Student: What surface does this minibinder cover on its target, a type 11 methyltransferase from the unclassified Microgenomates group?

Target: MASKANNRPSGCYNDIFNSFLFKYVPASAVCLDVGCWTGNLGAALIRQKRCVVDGIDYKADVLKMARQQGYRSTYKVDLNNDRYNLSIIKGKYDAIICGDVLEHLISPQLLLDKLTLFLKPNGIFIISVPNIAFILYRVKLLLGYWDYESSGVMDKTHLRFFTLKTLRSILRDSGLTVNQCLPYNLVREKFWFLHLLGKFFPSLFSLQFLVIAHKARRTS

Starting binder: MSKKEAFIITLPMLLKEIKNAKDPKDRIIYLIYYIIVLLMFLAYLREEDDDDDDDDDDFYFRRRN

In silico complex, binder last:
């Protein structure tokens, strides 16, 4: 979305907004919604949780819609531009939300490094990414299949693929510690057991990760 | 709920879904899940017999090195 490669969210959304991301944002939080699109998530956070929400996206028209939905500030930034900067952002945040964004970036590490500077000391990242290590994708790869699709984990617009280990690693390299890893699956009712198994074995049975991370503690 | 209880709930349900699936593609998917979860349960039972209790989110077959 911050570039032509980042033009579509994953299949994790409901019809309006991703309710799993919404659930874990603290009430009354000052939030930065990265990849906010037209602002449906932030609108819900403002109306239902009394949050203050700023947004980042690369398209001016979606940011205009986000402002109309009540976003305090919107920032037009192409996160796949070689030399983007976030110096126009003036806020500090209780929650920074990267919902289905990192997989669309050429350099997700760079974004995390920059965004950490805007996180309050007790603030959290709320991050969702698809899980390439989901067991059926492991089986498909073992059998020699790697088929790009129009949506889902193998969405053709994805530039980076994450396992839980690689996600933890890039977060740690940005000075962040994973507090929680929450499996979520937008699966049909007939595969309901994935929610149960994903609680205990997220690397194998979660189609998506929702991760809550905070700044690593300082020794001083 | 424990990891053991998750296996005990899931395995019979998967077997029932294999038997009742009307779409052959769904039956194959359930069978793949059943085999994997069964192997994980058998590995879990071996680790339980070793009496070492160390919760870890690594791969199930190498949880306790």
């Amino acid at each position: 979305m911050a570039s032509k490669a980042n033009n579509r969210p994953s299949g994790c959304y409901n019809d309006i907004f991703n309710s799993f991301l919404f659930k874990y944002v603290p009430a009354s939080a000052v939030c930065l919604d990265v990849g906010c699109w037209t602002g449906n998530l932030g609108a819900a956070l403002i109306r239902q949780k009394r949050c203050v929400v700023d947004g980042i996206d690369y398209k001016a028209d979606v940011l205009k819609m986000a402002r109309q939905q009540g976003y305090r500030s919107t920032y037009k930034v192409d996160l796949n531009n070689d030399r983007y900067n976030l110096s126009i952002i003036k806020g500090k945040y209780d929650a920074i939300i990267c919902g289905d964004v990192l997989e669309h970036l050429i350099s997700p590490q760079l974004l995390l490094d920059k965004l950490t500077l805007f996180l309050k000391p007790n603030g959290i990242f709320i991050i969702s990414v698809p899980n390439i290590a989901f067991i059926l994708y492991r089986v498909k790869l073992l059998l020699g299949y790697w088929d790009y699709e129009s949506s889902g984990v193998m969405d053709k617009t994805h530039l980076r693929f994450f396992t839980l280990k690689t996600l933890r690693s890039i977060l740690r390299d940005s000075g962040l510690t994973v507090n929680q890893c929450l499996p979520y699956n937008l699966v049909r009712e007939k595969f309901w057991f994935l929610h149960l198994l994903g609680k205990f074995f997220p690397s194998l049975f979660s189609l998506q990760f929702l991760v809550i991370a905070h700044k690593a503690r300082r020794t001083s | 709920m424990s990891k053991k209880e998750a296996f005990i709930i899931t395995l019979p349900m998967l077997l029932k879904e294999i038997k009742n699936a009307k779409d052959p593609k769904d039956r194959i998917i359930y069978l793949i899940y059943y085999i994997i979860v069964l192997l994980m349960f058998l590995a879990y039972l071996r680790e339980e017999d070793d009496d070492d209790d160390d919760d870890d989110d690594d791969f199930y077959f190498r949880r306790r090195n």

Tutor: A largely hydrophobic one. Two binder helices lie across the target's Phe134 to Leu136 and an aromatic-rich stretch from Lys190 to Phe205. All structures and effects here are predicted, and none is measured. Each variant is compared with the reference, the best design so far.

Student: The binder's Ser2, in the opening loop, grazes target Phe200. Would S2T make the binder better?

Tutor: Probably not; it looks unchanged. Threonine's extra methyl leaves the contact just as marginal.

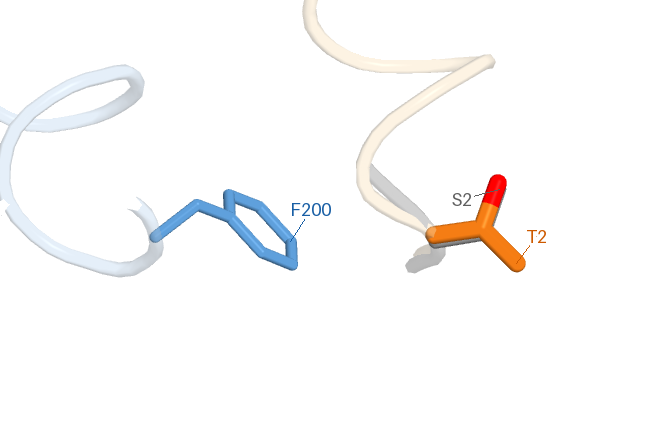
S2T near target Phe200, with the old side chain gray, the new one orange and the target's residues blue. The close-ups each come from a single predicted structure, whose polar contacts are dashed; some don't hold up in repeat predictions, and the text doesn't count them.

Student: Binder Tyr60, in the tail, has no steady target contact. Is binding preserved, improved or reduced following Y60H?

Tutor: Preserved, in the prediction. Histidine makes no lasting contact either.

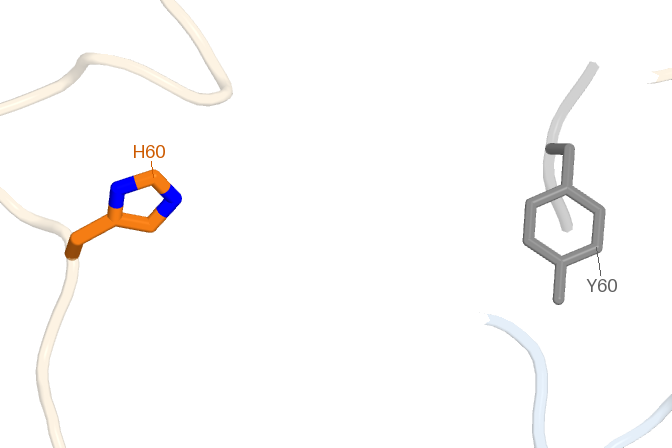
Y60H, with the old binder laid onto the new pose and no target residue close enough to draw.

Student: In the binder's first helix, Met13 rests on target Trp192 and Leu14 on Phe193. Would M13Y with L14I be a step backward?

Tutor: No, a predicted step forward, and this becomes the reference. Tyr13 meets both target rings and hydrogen-bonds to Lys190's backbone, while Ile14 keeps Phe193. Binder Ile9 gains Trp192, though Tyr33 loses Phe205. Tyrosine's ring and hydroxyl plausibly help, but neither substitution appears alone.

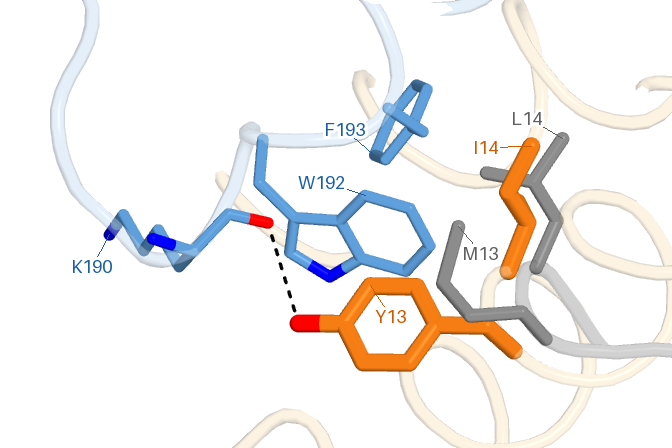
M13Y and L14I with target Lys190, Trp192 and Phe193.

Student: Binder Lys3 lies against target Phe200 and Phe201, and Ser2 skims Phe200. Would S2I with K3Y help?

Tutor: Probably not; it looks far worse. No reliable pose emerges, so there are no contacts to explain why, or to single out either substitution.

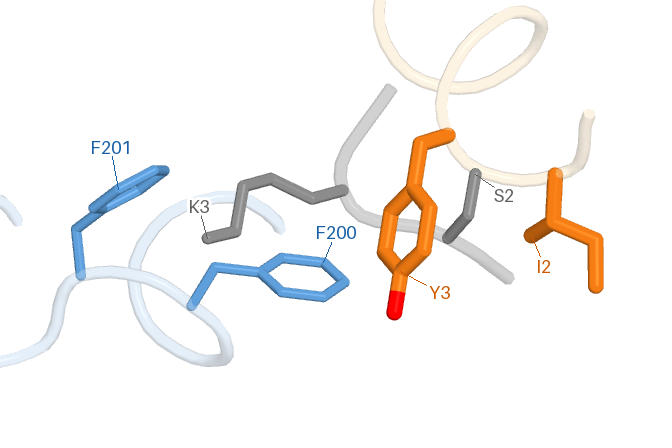
K3Y and S2I, laid onto the earlier design's pose, with target Phe200 and Phe201.

Student: Tyr33, in the binder's second helix, touches target Phe134, Ile135, Leu136, Phe191, Phe193 and Leu194. How does binding fare with Y33E?

Tutor: Predicted binding is reduced. Glu33 keeps only Ile135 and Leu136. The first helix gains some leucine contacts, but Ile9 leaves target Trp192, and binder Tyr13 and Asp26 lose their hydrogen bond and salt bridge to Lys190. A smaller, charged side chain probably cannot fill this oily site.

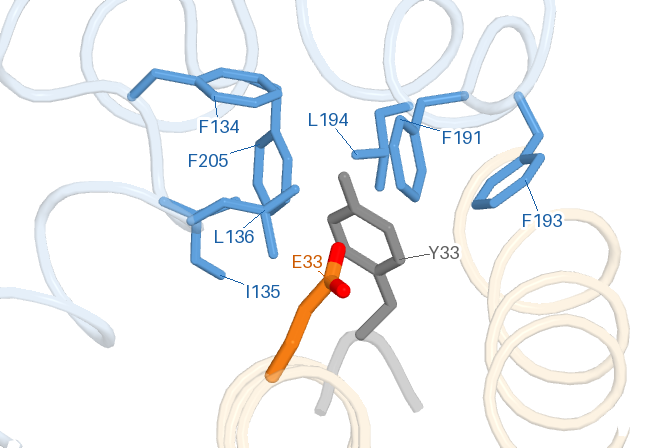
Y33E with target Phe134, Ile135, Leu136, Phe191, Phe193, Leu194 and Phe205.

Student: Asp49, farther along that binder helix, has no stable target contact. Would D49G be a step backward?

Tutor: No, the prediction is more like standing still. Glycine can loosen a helix, but here there is no contact to lose.

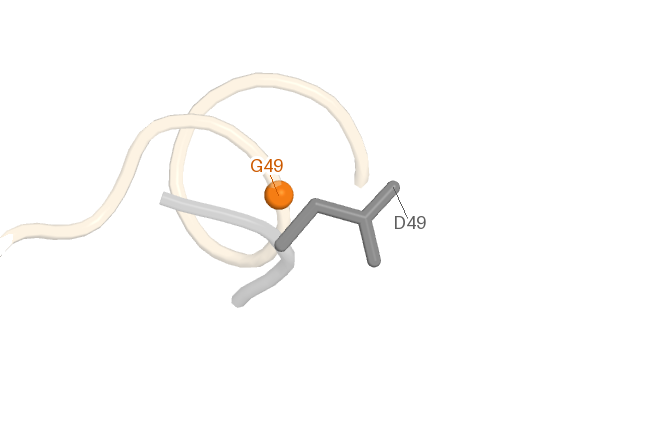
D49G, with no target residue near enough to draw.

Student: Binder Ser2 still brushes target Phe200. Would S2T improve the present reference?

Tutor: Probably not; again it looks unchanged, and Thr2 hardly reaches the ring.

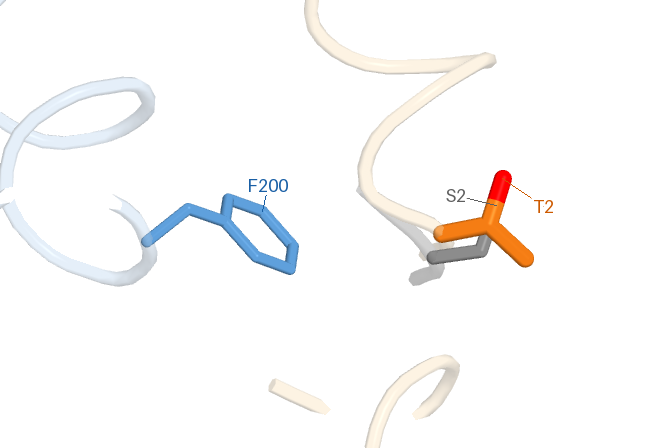
S2T beside target Phe200.

Student: Binder Phe7, in the first helix, sits against target Phe201. Is binding preserved, improved or reduced with F7L plus S2A, at that glancing Phe200 contact?

Tutor: Reduced, as modelled. Both positions keep their partners, and binder Thr10, Asp26 and Tyr30 gain contacts, but Met1 and Ala6 lose target Leu196, and Ile9 loses Trp192. Removing the ring may reseat the helix, though S2A could contribute.

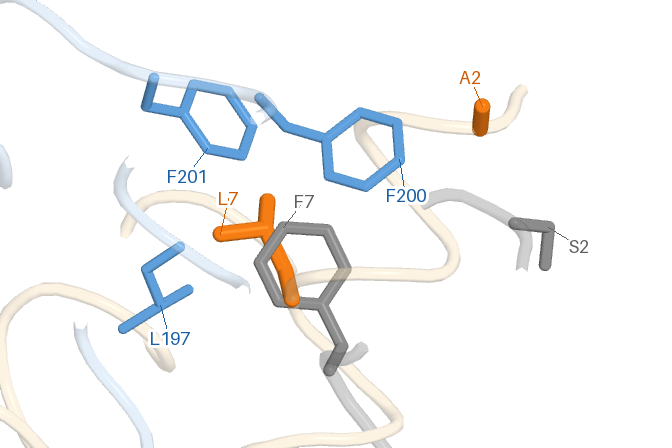
F7L and S2A with target Leu197, Phe200 and Phe201.

Student: Would K3H, where the binder's lysine meets target Phe200 and Phe201, be a step backward?

Tutor: Yes, predicted binding worsens. His3 touches both rings too, so the contacts don't explain the loss.

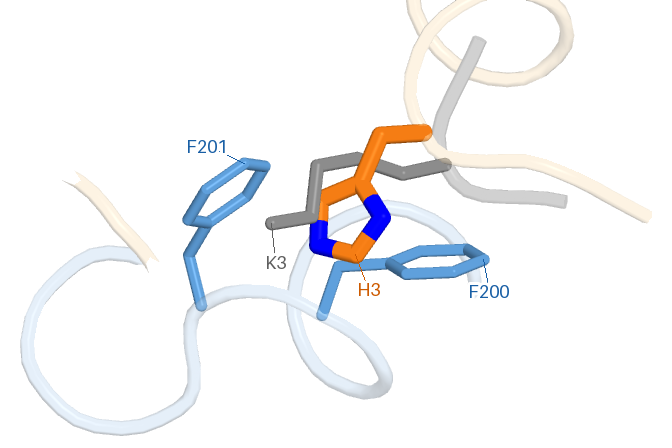
K3H with target Phe200 and Phe201.

Student: Ile29, in the binder's second helix, leans on target Phe191. Would I29E make the binder better?

Tutor: Probably, yes, and it becomes the reference. Glu29 keeps Phe191 and adds target Leu136. Perhaps its methylenes pack while its charge stays in water; no new salt bridge accounts for the gain.

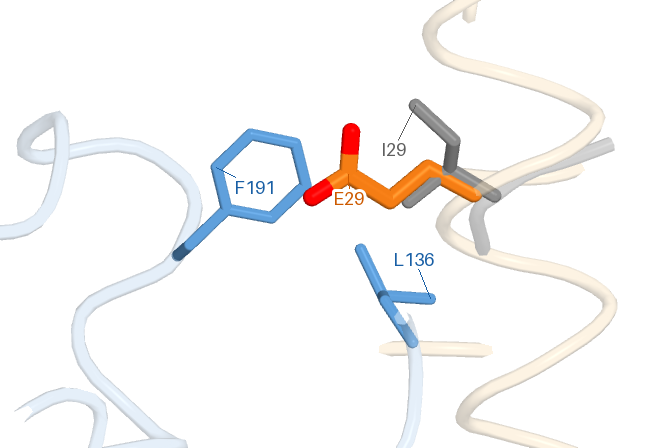
I29E with target Leu136 and Phe191.

Student: Ile32, on that same binder helix, touches target Leu136 and Val139, while Ser2 grazes Phe200. What happens to binding with S2W and I32F?

Tutor: It is predicted to fall. Trp2 stays peripheral and Phe32 adds target Ile135, but binder Glu29 and Tyr33 lose Leu136, and Tyr13 loses its bond to Lys190. The ring at 32 may crowd its neighbours, although S2W could share the blame.

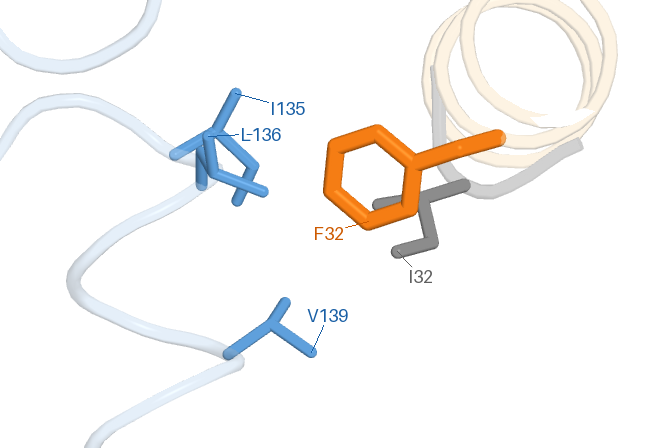
I32F with target Ile135, Leu136 and Val139.

Student: Binder Lys3 spans target Phe200 and Phe201, and Ile9 touches Trp192. Would K3F with I9Y set the binder back?

Tutor: Yes, predicted binding worsens greatly. Phe3 keeps only Phe200 and Tyr9 finds no steady partner, although binder Asp26 now packs against target Lys190. Either new ring, or both, may fit poorly.

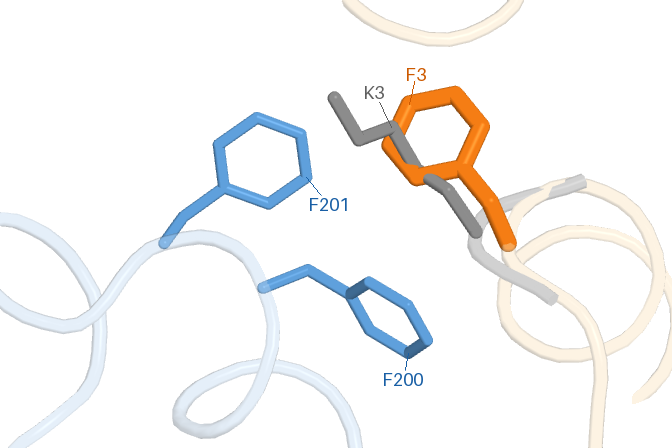
K3F with target Phe200 and Phe201.

Student: Binder Tyr33 still occupies its hydrophobic site, between the target's Phe134 and Phe191 stretches. Would Y33E help now that Glu29 is present?

Tutor: Probably not; it looks far worse. The pose shifts, and Glu33 retains only Phe191. Despite new first-helix contacts, binder Thr10 loses target Phe193, Glu29 loses Phe191, and Tyr13's bond to Lys190 breaks. Both results suggest Tyr33 anchors the interface.

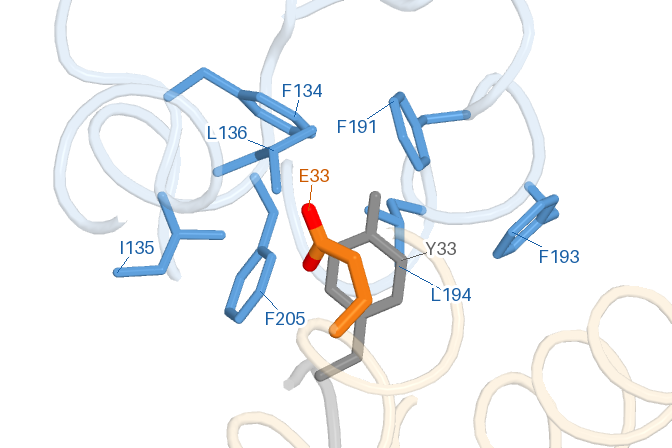
Y33E with target Phe134, Ile135, Leu136, Phe191, Phe193, Leu194 and Phe205.

Student: Is binding preserved, improved or reduced following K3M, at the binder's contact with target Phe200 and Phe201?

Tutor: Preserved, by prediction, so Lys3 stays. The pose moves, but Met3 touches both rings. A long, flexible chain may matter more here than charge.

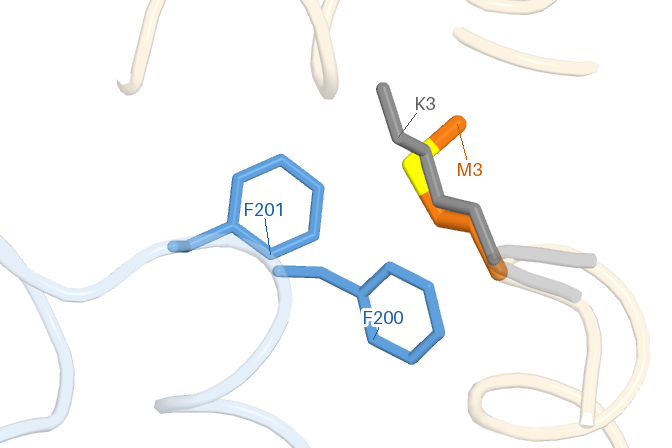
K3M with target Phe200 and Phe201.

Student: Tyr30, in the binder's second helix, hydrogen-bonds to target Lys190's backbone and touches Phe191 and Phe193. Would Y30F be a step backward?

Tutor: No, a predicted step forward, giving a new reference. Phe30 gives up the hydrogen bond but packs against all three residues. The hydroxyl may have cost more to bury than its bond repaid, especially with binder Tyr13 bonding to the same target residue.

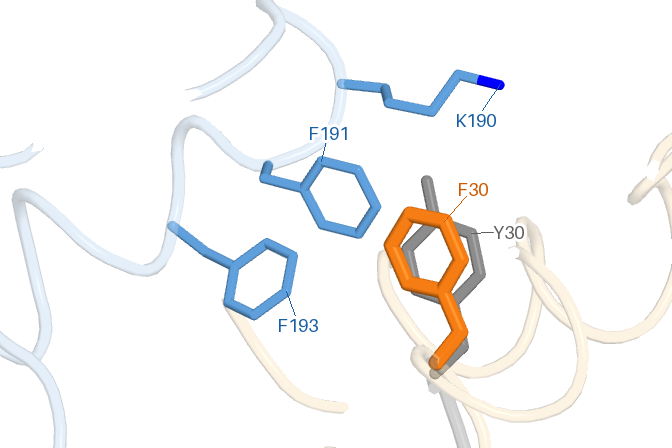
Y30F with target Lys190, Phe191 and Phe193.

Student: Binder Lys3 meets target Phe200 and Phe201, and Ile32 meets Leu136 and Val139. Would K3P with I32L make the binder better?

Tutor: Probably not; it looks worse. Pro3 keeps both rings, and binder Met1 and Thr10 gain target Phe200 and Trp192 respectively, but Leu32 loses Leu136. That loss or proline's rigidity could be responsible.

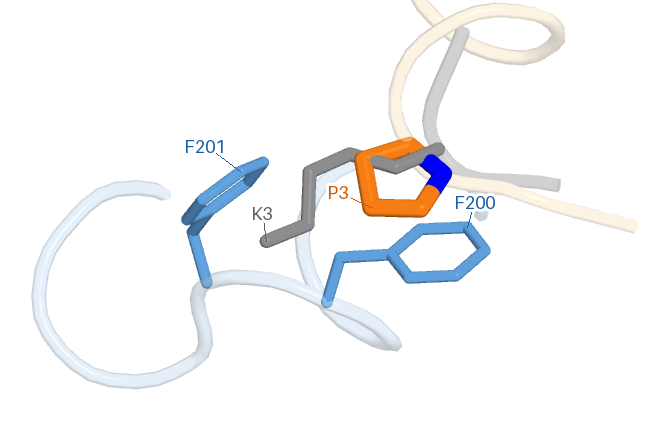
K3P with target Phe200 and Phe201.

Student: Which design is best overall?

Tutor: The one carrying M13Y, L14I, I29E and Y30F. It is predicted to bind far better than the start, with a confidently modelled interface.

Final binder: MSKKEAFIITLPYILKEIKNAKDPKDRIEFLIYYIIVLLMFLAYLREEDDDDDDDDDDFYFRRRN

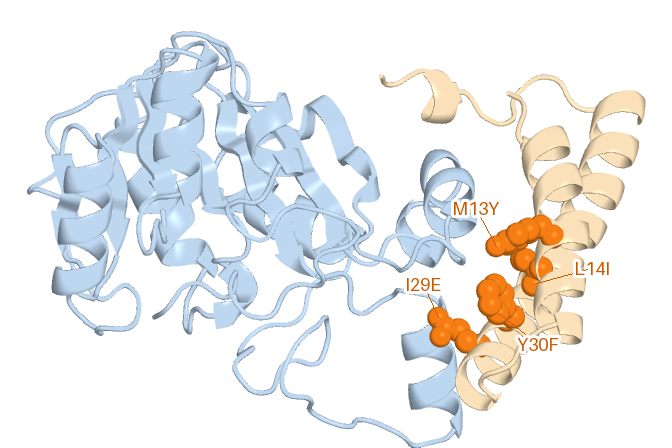
The final complex, with the target pale blue, the binder pale orange and the side chains that differ from the start as orange spheres.

Student: So what does this target want from a binder?

Tutor: The predictions favor aromatic side chains around target Phe191 to Phe193: Tyr33 as the anchor, Phe30 without a hydroxyl, and Tyr13, accompanied by Ile14, hydrogen-bonding to Lys190's backbone and Trp192. Glutamate suits binder position 29, and Asp26 forms salt bridges with target Arg188 and Lys190. Binder Ile36, Val37 and Met40, never varied, cover further hydrophobic surface.

They also favor flexible lysine or methionine at binder position 3, and keeping Phe7, Ile9 and Ile32, though those three change only in paired substitutions. Avoid glutamate at 33 and rings at 3, and expect little from modest changes at 2, 49 or 60.